# Editing a minibinder against a DUF4136 protein

The target is a DUF4136 domain-containing protein from Gammaproteobacteria bacterium RIFCSPLOWO2_02_FULL_57_10. The binder is a 79-residue miniprotein.

Target sequence: MVELAKSFARNCILNRTLAGCLFLSLVASLSSQAQVFPRGNGISLSGIDRFDAYVGINDWTGMSQDLQEFRLSTQRLFEEGLVTVGAPRRVAAKDYLICRVQAAMVGGVVAYSAEIEYWLRNSVGAHHLLWESGNIATVEPAQFNEQLLATECVKYFSDEWLKWNPQ

Starting binder: RVYSFTVRDDGNTITVTATGPDPDAAEVAARRQVLRRLRRRKAPGRPPDDEDDVEVDESRVTVTRDGNTVTVEYSDDDD

Predicted structure:
């Protein structure tokens, strides 16, 4: 009976330790967690009042459209979309919003990512990613165009920006 | 079609999981996300255009498939 009582007491301690371990594991997971996309919620966008805006294309594999023409066209549509939502864009501002695109033709569909990134310059000029959002998607080639990307980038930004900067 | 995807970066391991109807396309996109985020991590304080100058060991990238879910992972496994 002593061995059973010791086993039972250890099991009770183990159950509390197990519950505590589950709680500690949950807390440890939260404390050491990987960064989940998007990086944080859009609270860090609160109070931003001047930034410039750019479209960047980092990868363009097997695509039929001319990269430079496509980027410039997307840039114009992105700027227009930002005006429409009332974003505080300022040409040549130190801080900047990037609509970042990667695209590849894979087996007859376009595989792309459209990401929106807010970057700030600190007092020593270093670049710091403050916030990001975006997606990974596939689309038929006929549906892949500059308006698709500009619309997605504006939407990802404005949804969080307006939530934290109500007009 | 927008895929369901998750990006995780704990400082040593970058994991991108994508679920959608075309796993080959998902793998291409997820691999690019892993490599871009790795390059960005290796160039702190630098403008995003500097990412193209960062060398990474792509042989450490692994791909796992489970149905329509593709997981692409880079681990900075050390000693």

The site is mostly a face of the target's β-sheet, with nearby loops. It mixes nonpolar side chains, including F37, Y96, I98, W119 and I136, with charged ones, including R100, E115, E117 and E132. The binder meets it with its first strand, two helices and a loop.

All structures and binding effects here are computational predictions, with no experimental measurement behind them. Each design makes one edit to the parent sequence, meaning the best binder so far, and is compared with that parent.

## The helices facing the target's sheet

A29E, in the binder's first helix, is predicted to be strongly deleterious. The parent's alanine only grazes target I136, and with glutamate the complex cannot be modelled reliably. A longer, charged side chain probably has trouble fitting beside this nonpolar residue, where it would also lose contact with water.

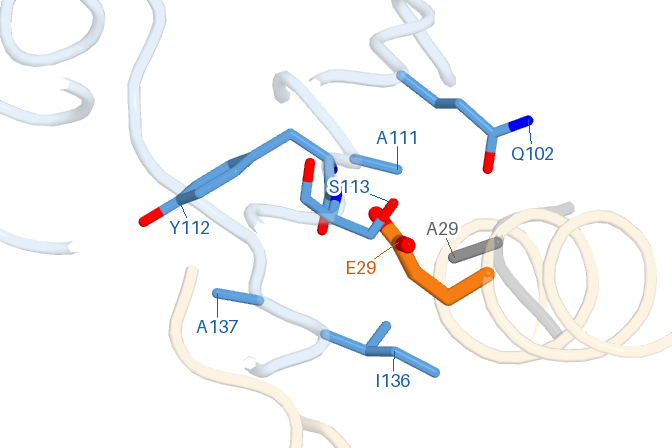
A29E overlaid on the parent's pose near target S113 and I136, with the old side chain gray, the new one orange and target residues blue. These views use one predicted model apiece and draw its polar contacts as dashes; a bond that most other predictions lack is treated as absent in the text.

With R36I, further along that helix, predicted affinity is much lower. The arginine forms salt bridges with target E115 and E117 and lies against target R100, despite their shared positive charge. The isoleucine design has no dependable placement on the target. Removing the charge near R100 evidently does not pay for the edit, which suggests that reaching the glutamates matters more.

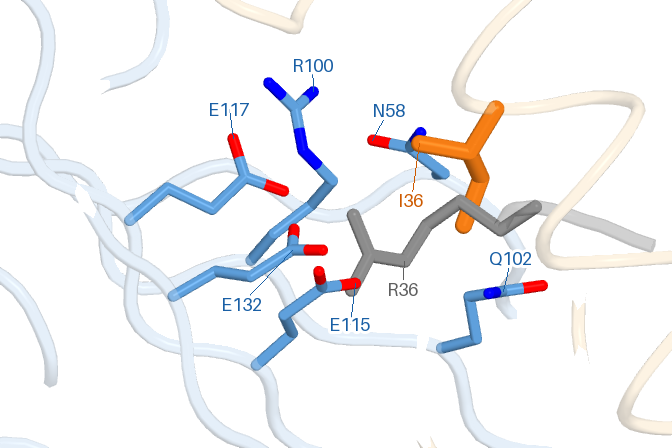
R36I with target R100, E115 and E117.

R32Y scores far below the parent sequence. In this first-helix position, arginine makes a salt bridge with target D59 and hydrogen bonds to T61 and the backbone of A103. Tyrosine trades these for contact with target Q102, and binder A25 loses touch with target V106. The rigid ring may be hard to accommodate without disturbing the helix.

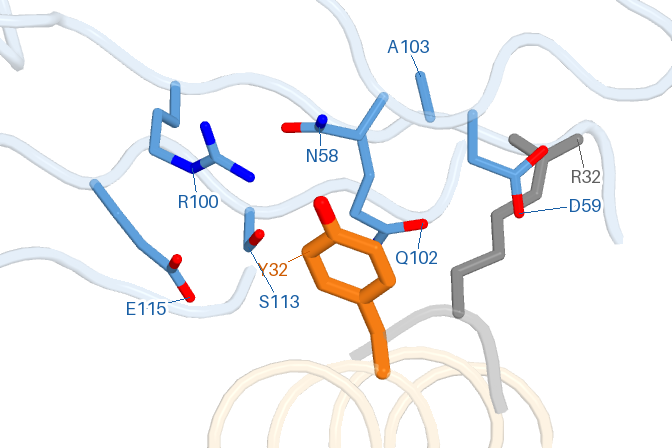
R32Y beside target D59, Q102 and A103.

In the second helix, D52A is predicted to be neutral. The aspartate only brushes target N58, and alanine makes no lasting contact with the target. This peripheral side chain seems to contribute little, and the parent keeps D52.

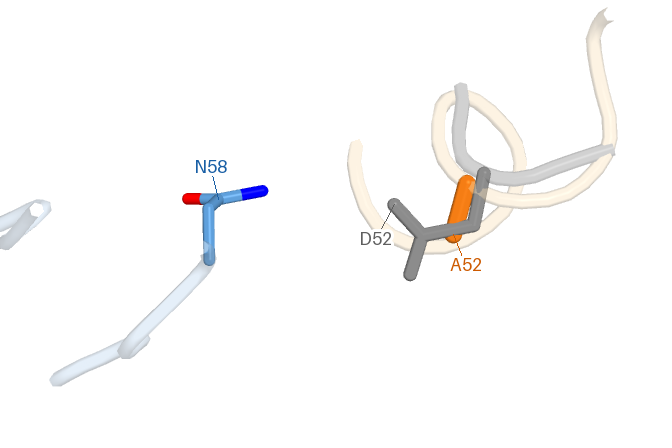
D52A next to target N58.

R32V leaves the modelled interaction about as strong as before, so it is not carried forward. Like tyrosine, valine gives up the links to target D59, T61 and A103 and rests against Q102. Those polar links therefore appear dispensable, and their loss alone cannot explain the tyrosine result. A compact side chain may simply fit where a bulky ring does not.

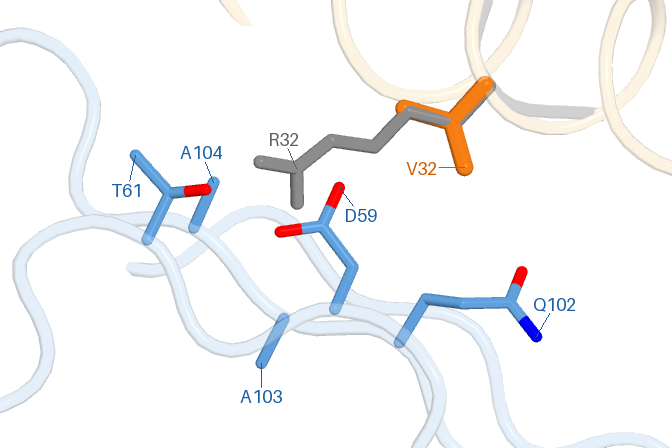
R32V among target D59, T61, Q102 and A103.

The modelled interface deteriorates sharply with R37V. This first-helix arginine bridges to target E115 and E132, and no convincing binding arrangement emerges once it is replaced. Valine has neither the length nor the charge to engage those carboxylates, which is the likely cause. Two arginines on one helix can thus respond very differently to the same replacement.

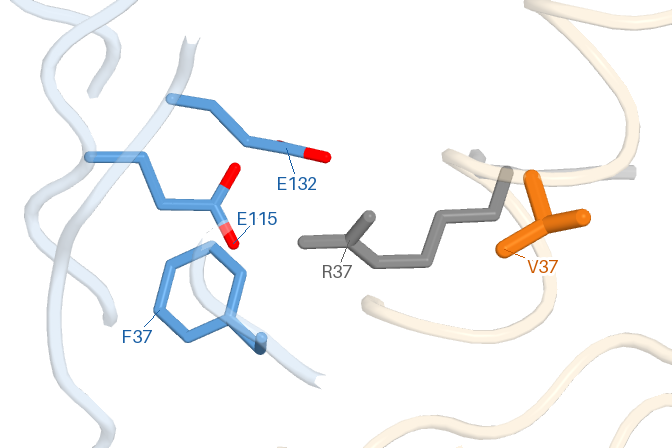
R37V overlaid on the parent's pose, with target F37, E115 and E132.

## The loop and the first helix

G45S, in the binder's loop, is predicted to be highly deleterious. Glycine makes a main-chain hydrogen bond with target H127, while the serine design cannot be positioned with any certainty. Serine has the same backbone groups, so the bond itself does not explain the difference. The loop may need a conformation, or a closeness of approach, that only glycine allows.

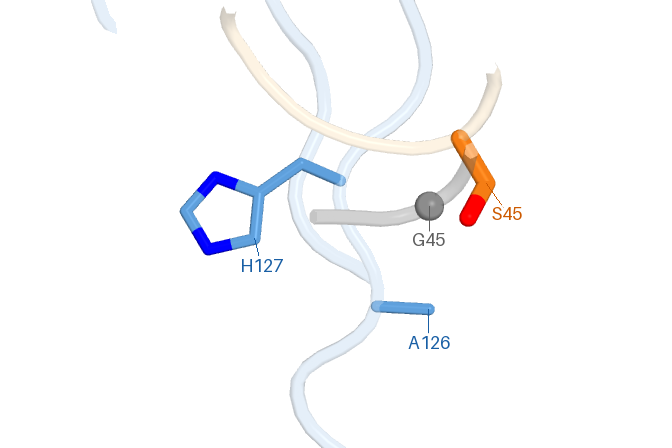
G45S beside target A126 and H127.

Q33M, in the first helix, is predicted to be beneficial and becomes the parent sequence. Glutamine hydrogen bonds to target S113 and E115 and leans on I136. Methionine gives up the hydrogen bonds and lies against E115 and I136. Elsewhere, binder F5 gains contact with target Q35, and binder R37 with target P38. A flexible, nonpolar side chain plausibly suits the surface around I136 better than an amide, whose hydrogen bonds must repay the cost of shedding water.

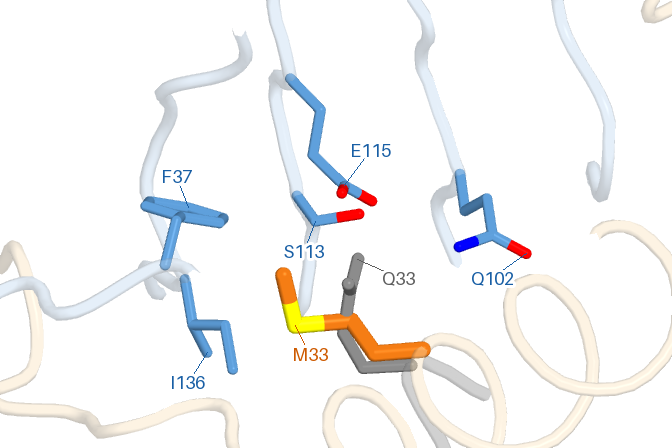
Q33M with target F37, S113, E115 and I136.

## The first strand and the helix beside it

T6F, in the binder's first strand, makes the modelled interaction much weaker. Threonine sits against target V36, and the phenylalanine design yields no trustworthy complex. A nonpolar neighbour does not guarantee room for a ring. The small, β-branched threonine, a residue that favors strands, may also help hold the local backbone in shape.

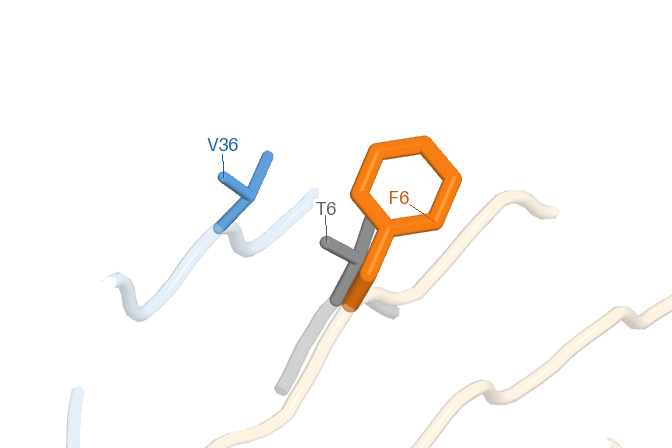
T6F overlaid on the parent's pose next to target V36.

Predicted affinity is also far lower for S4D, on the same strand. Serine makes only glancing contact with target A34, yet with aspartate the binder's position becomes uncertain. So faint a contact does not explain the result. Aspartate is generally a poor strand former, and it might disrupt the neighbouring backbone pairing.

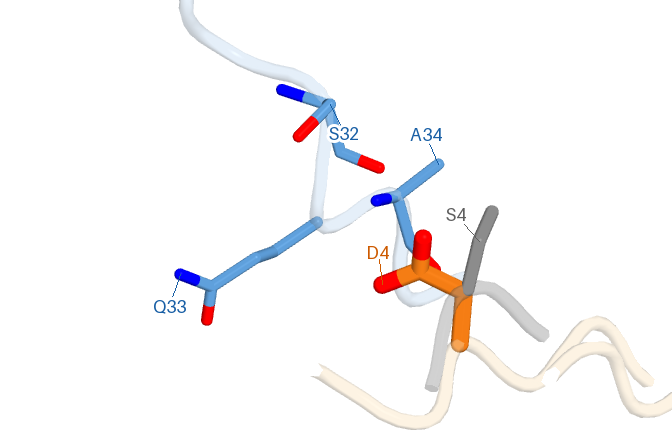
S4D overlaid on the parent's pose near target S32, Q33 and A34.

F5L scores above the parent sequence and is carried forward alongside M33. Leucine preserves this strand position's main-chain hydrogen bonds with target A34 and V36, and its side-chain contacts with F37, N135 and I136. It gives up the ring's contacts with target Q35 and G134. Binder Y3 gains a hydrogen bond to target T138 and binder M33 now reaches target S113, while binder R37 loses contact with target P38. The smaller hydrophobic side chain may let the strand and helix settle more comfortably, even though it touches less of the target itself.

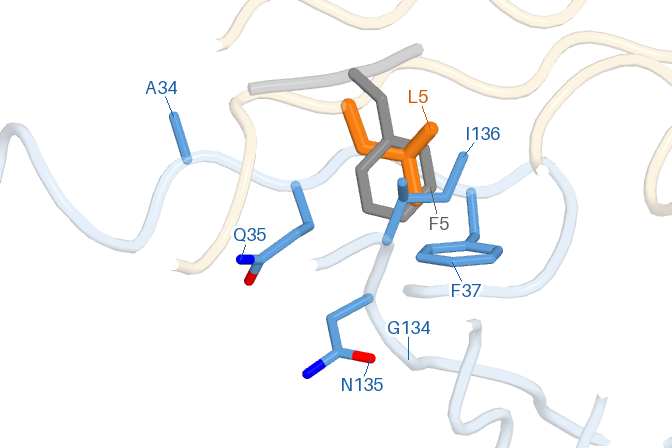
F5L among target Q35, F37, G134, N135 and I136.

Back on the first helix, R36E scores far below the parent. The salt bridges from arginine to target E115 and E117 are no longer possible, and the design finds no reliable docking position. Glutamate might look like a partner for target R100, but it also brings negative charge toward both glutamates. As with isoleucine, the result suggests that this position needs to complement the acidic residues.

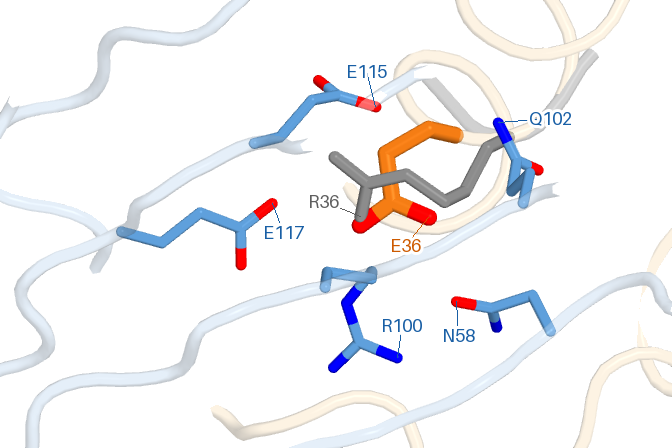
R36E overlaid on the parent's pose, with target R100, E115 and E117.

V2L, near the start of the first strand, is predicted to be strongly deleterious. Valine lightly touches target Q35, N135, I136, A137, E152 and Y156, whereas the leucine design gives no credible arrangement. Light contacts on several sides may indicate a confined space, which would suit short, β-branched valine better than the longer leucine.

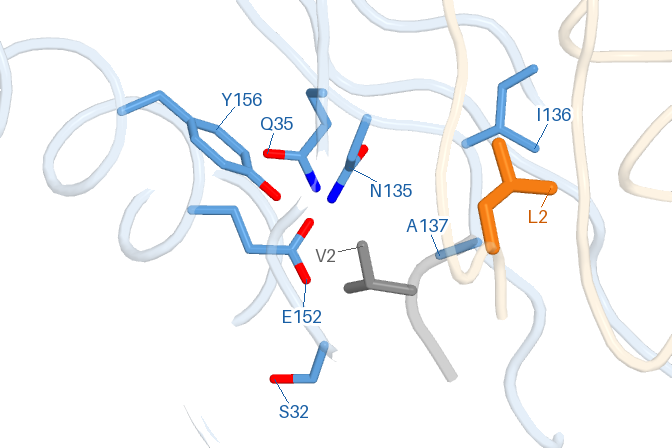
V2L overlaid on the parent's pose among target Q35, N135, A137, E152 and Y156.

With V7I, further along the strand, the modelled interface deteriorates, though less severely. Valine makes a main-chain hydrogen bond with target V36 and touches F37 and P38; isoleucine retains only the F37 contact. Binder L5 also loses its backbone bond to V36 and its contact with F37, and binder T6 comes away from V36. The extra carbon appears to be enough to ease the strand off this target loop.

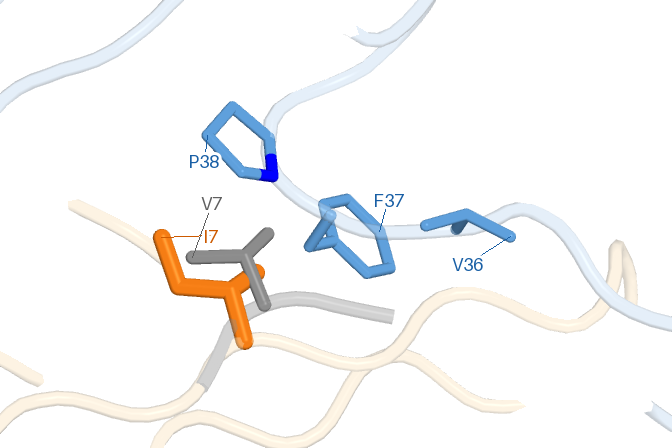
V7I beside target V36, F37 and P38.

## The helices and their connecting loop

For P48L, in the second helix, predicted affinity is much lower. Proline nestles against target Y96, I98 and W119, and with leucine the complex is no longer well defined. Both residues are nonpolar, so hydrophobicity alone is not enough. Proline's compact ring probably fits this largely aromatic patch while also restraining the binder's backbone.

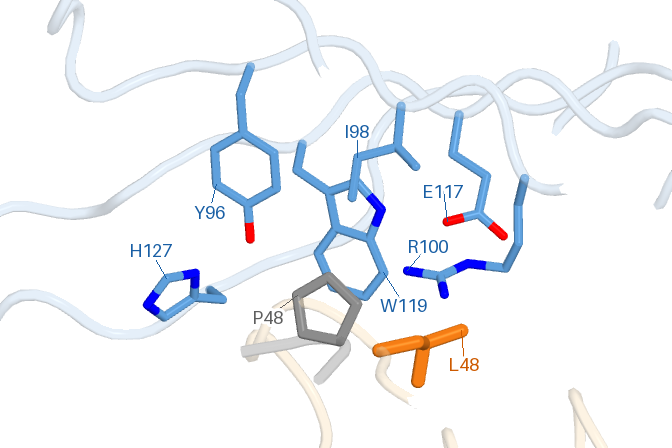
P48L overlaid on the parent's pose, with target Y96, I98 and W119.

R36Q, in the first helix, makes the modelled interaction far weaker. Glutamine touches target Q102 and hydrogen bonds to E115, in place of arginine's salt bridges with E115 and E117. The whole binder shifts: its L5 loses the backbone bond to target V36, its T6 leaves V36, and its V7 leaves target P38. Nonpolar, acidic and neutral polar replacements all fare badly here, pointing to a need for arginine's reach and positive charge.

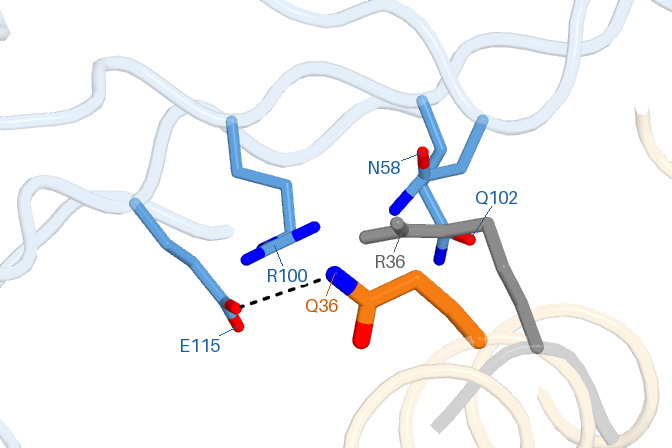
R36Q with the old binder overlaid on the new pose, near target R100, Q102 and E115.

G45Y, in the loop, scores well below the parent sequence, a large drop. The parent's main-chain bond to target H127 gives way to a complex whose geometry cannot be trusted. Since small serine and large tyrosine have similar outcomes, the likeliest reading is that this loop position has little tolerance for a side chain.

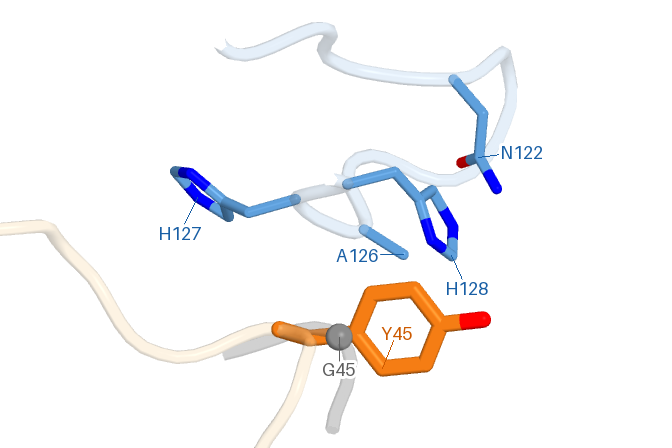
G45Y overlaid on the parent's pose near target N122, A126, H127 and H128.

R32K, in the first helix, is predicted to be highly deleterious. In the current parent, arginine lies against target D59 and hydrogen bonds to T61 and the backbone of A103. Lysine keeps the charge, but the design has no dependable binding mode. Its amine may be poorly satisfied in a spot that suits arginine's broad guanidinium group, whereas valine brings no charge to satisfy. That is tentative, because valine was tested on an earlier parent and the contacts do not settle the question.

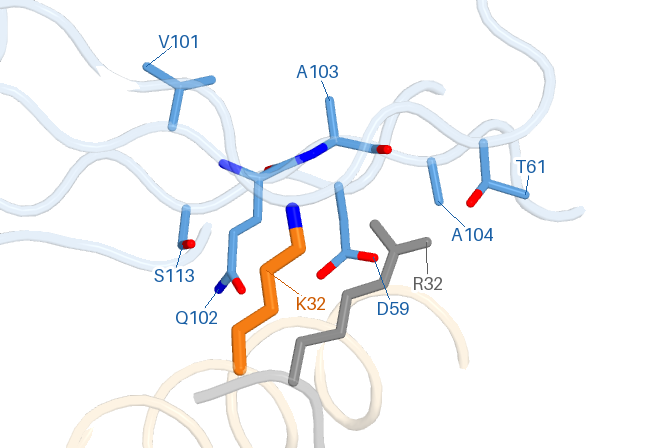
R32K among target D59, T61, Q102 and A103.

## The resulting complex

The best design carries Q33M and F5L. It scores far above the starting binder, and its interface is predicted with confidence.

Final binder: RVYSLTVRDDGNTITVTATGPDPDAAEVAARRMVLRRLRRRKAPGRPPDDEDDVEVDESRVTVTRDGNTVTVEYSDDDD

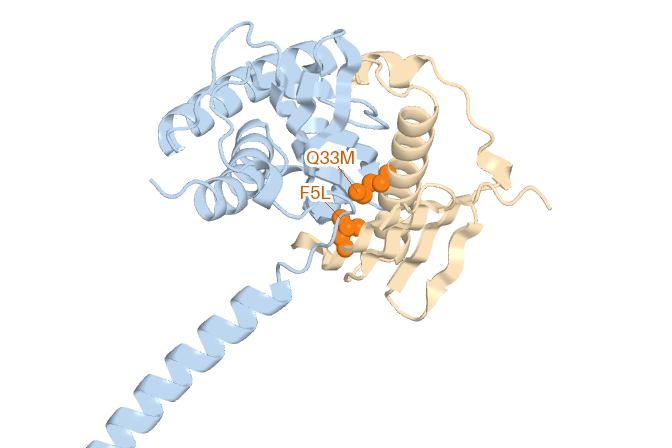
The whole final complex, with the target pale blue, the binder pale orange and the side chains that differ from the start shown as orange spheres.

## What this target wants from a binder

The predictions favor a first strand that pairs by its backbone with target I136 and T138 on one side and A34 and V36 on the other. Along it they prefer modest side chains: V2, S4, T6 and V7, with leucine over phenylalanine at position 5. Added bulk at binder positions 2, 6 and 7, or aspartate at 4, is best avoided.

On the first helix, the models favor nonpolar residues near target I136, namely a small A29 and a flexible M33. Beside them, binder R36 and R37 supply long, positive side chains for target E115, E117 and E132, and every replacement tried lowers predicted affinity sharply. Binder R40 reaches the same acidic patch but is untested. Position 32 accepts arginine or, in the starting binder, valine, while tyrosine and lysine are disfavored.

Beyond that helix, the predictions favor glycine at binder position 45 against target H127, and proline at 48 against target Y96, I98 and W119. The side chain at binder position 52 appears to matter little. Overall, they favor closely fitting nonpolar residues beside arginines that reach the acidic patch, and they argue against enlarging a side chain merely because its contacts look light.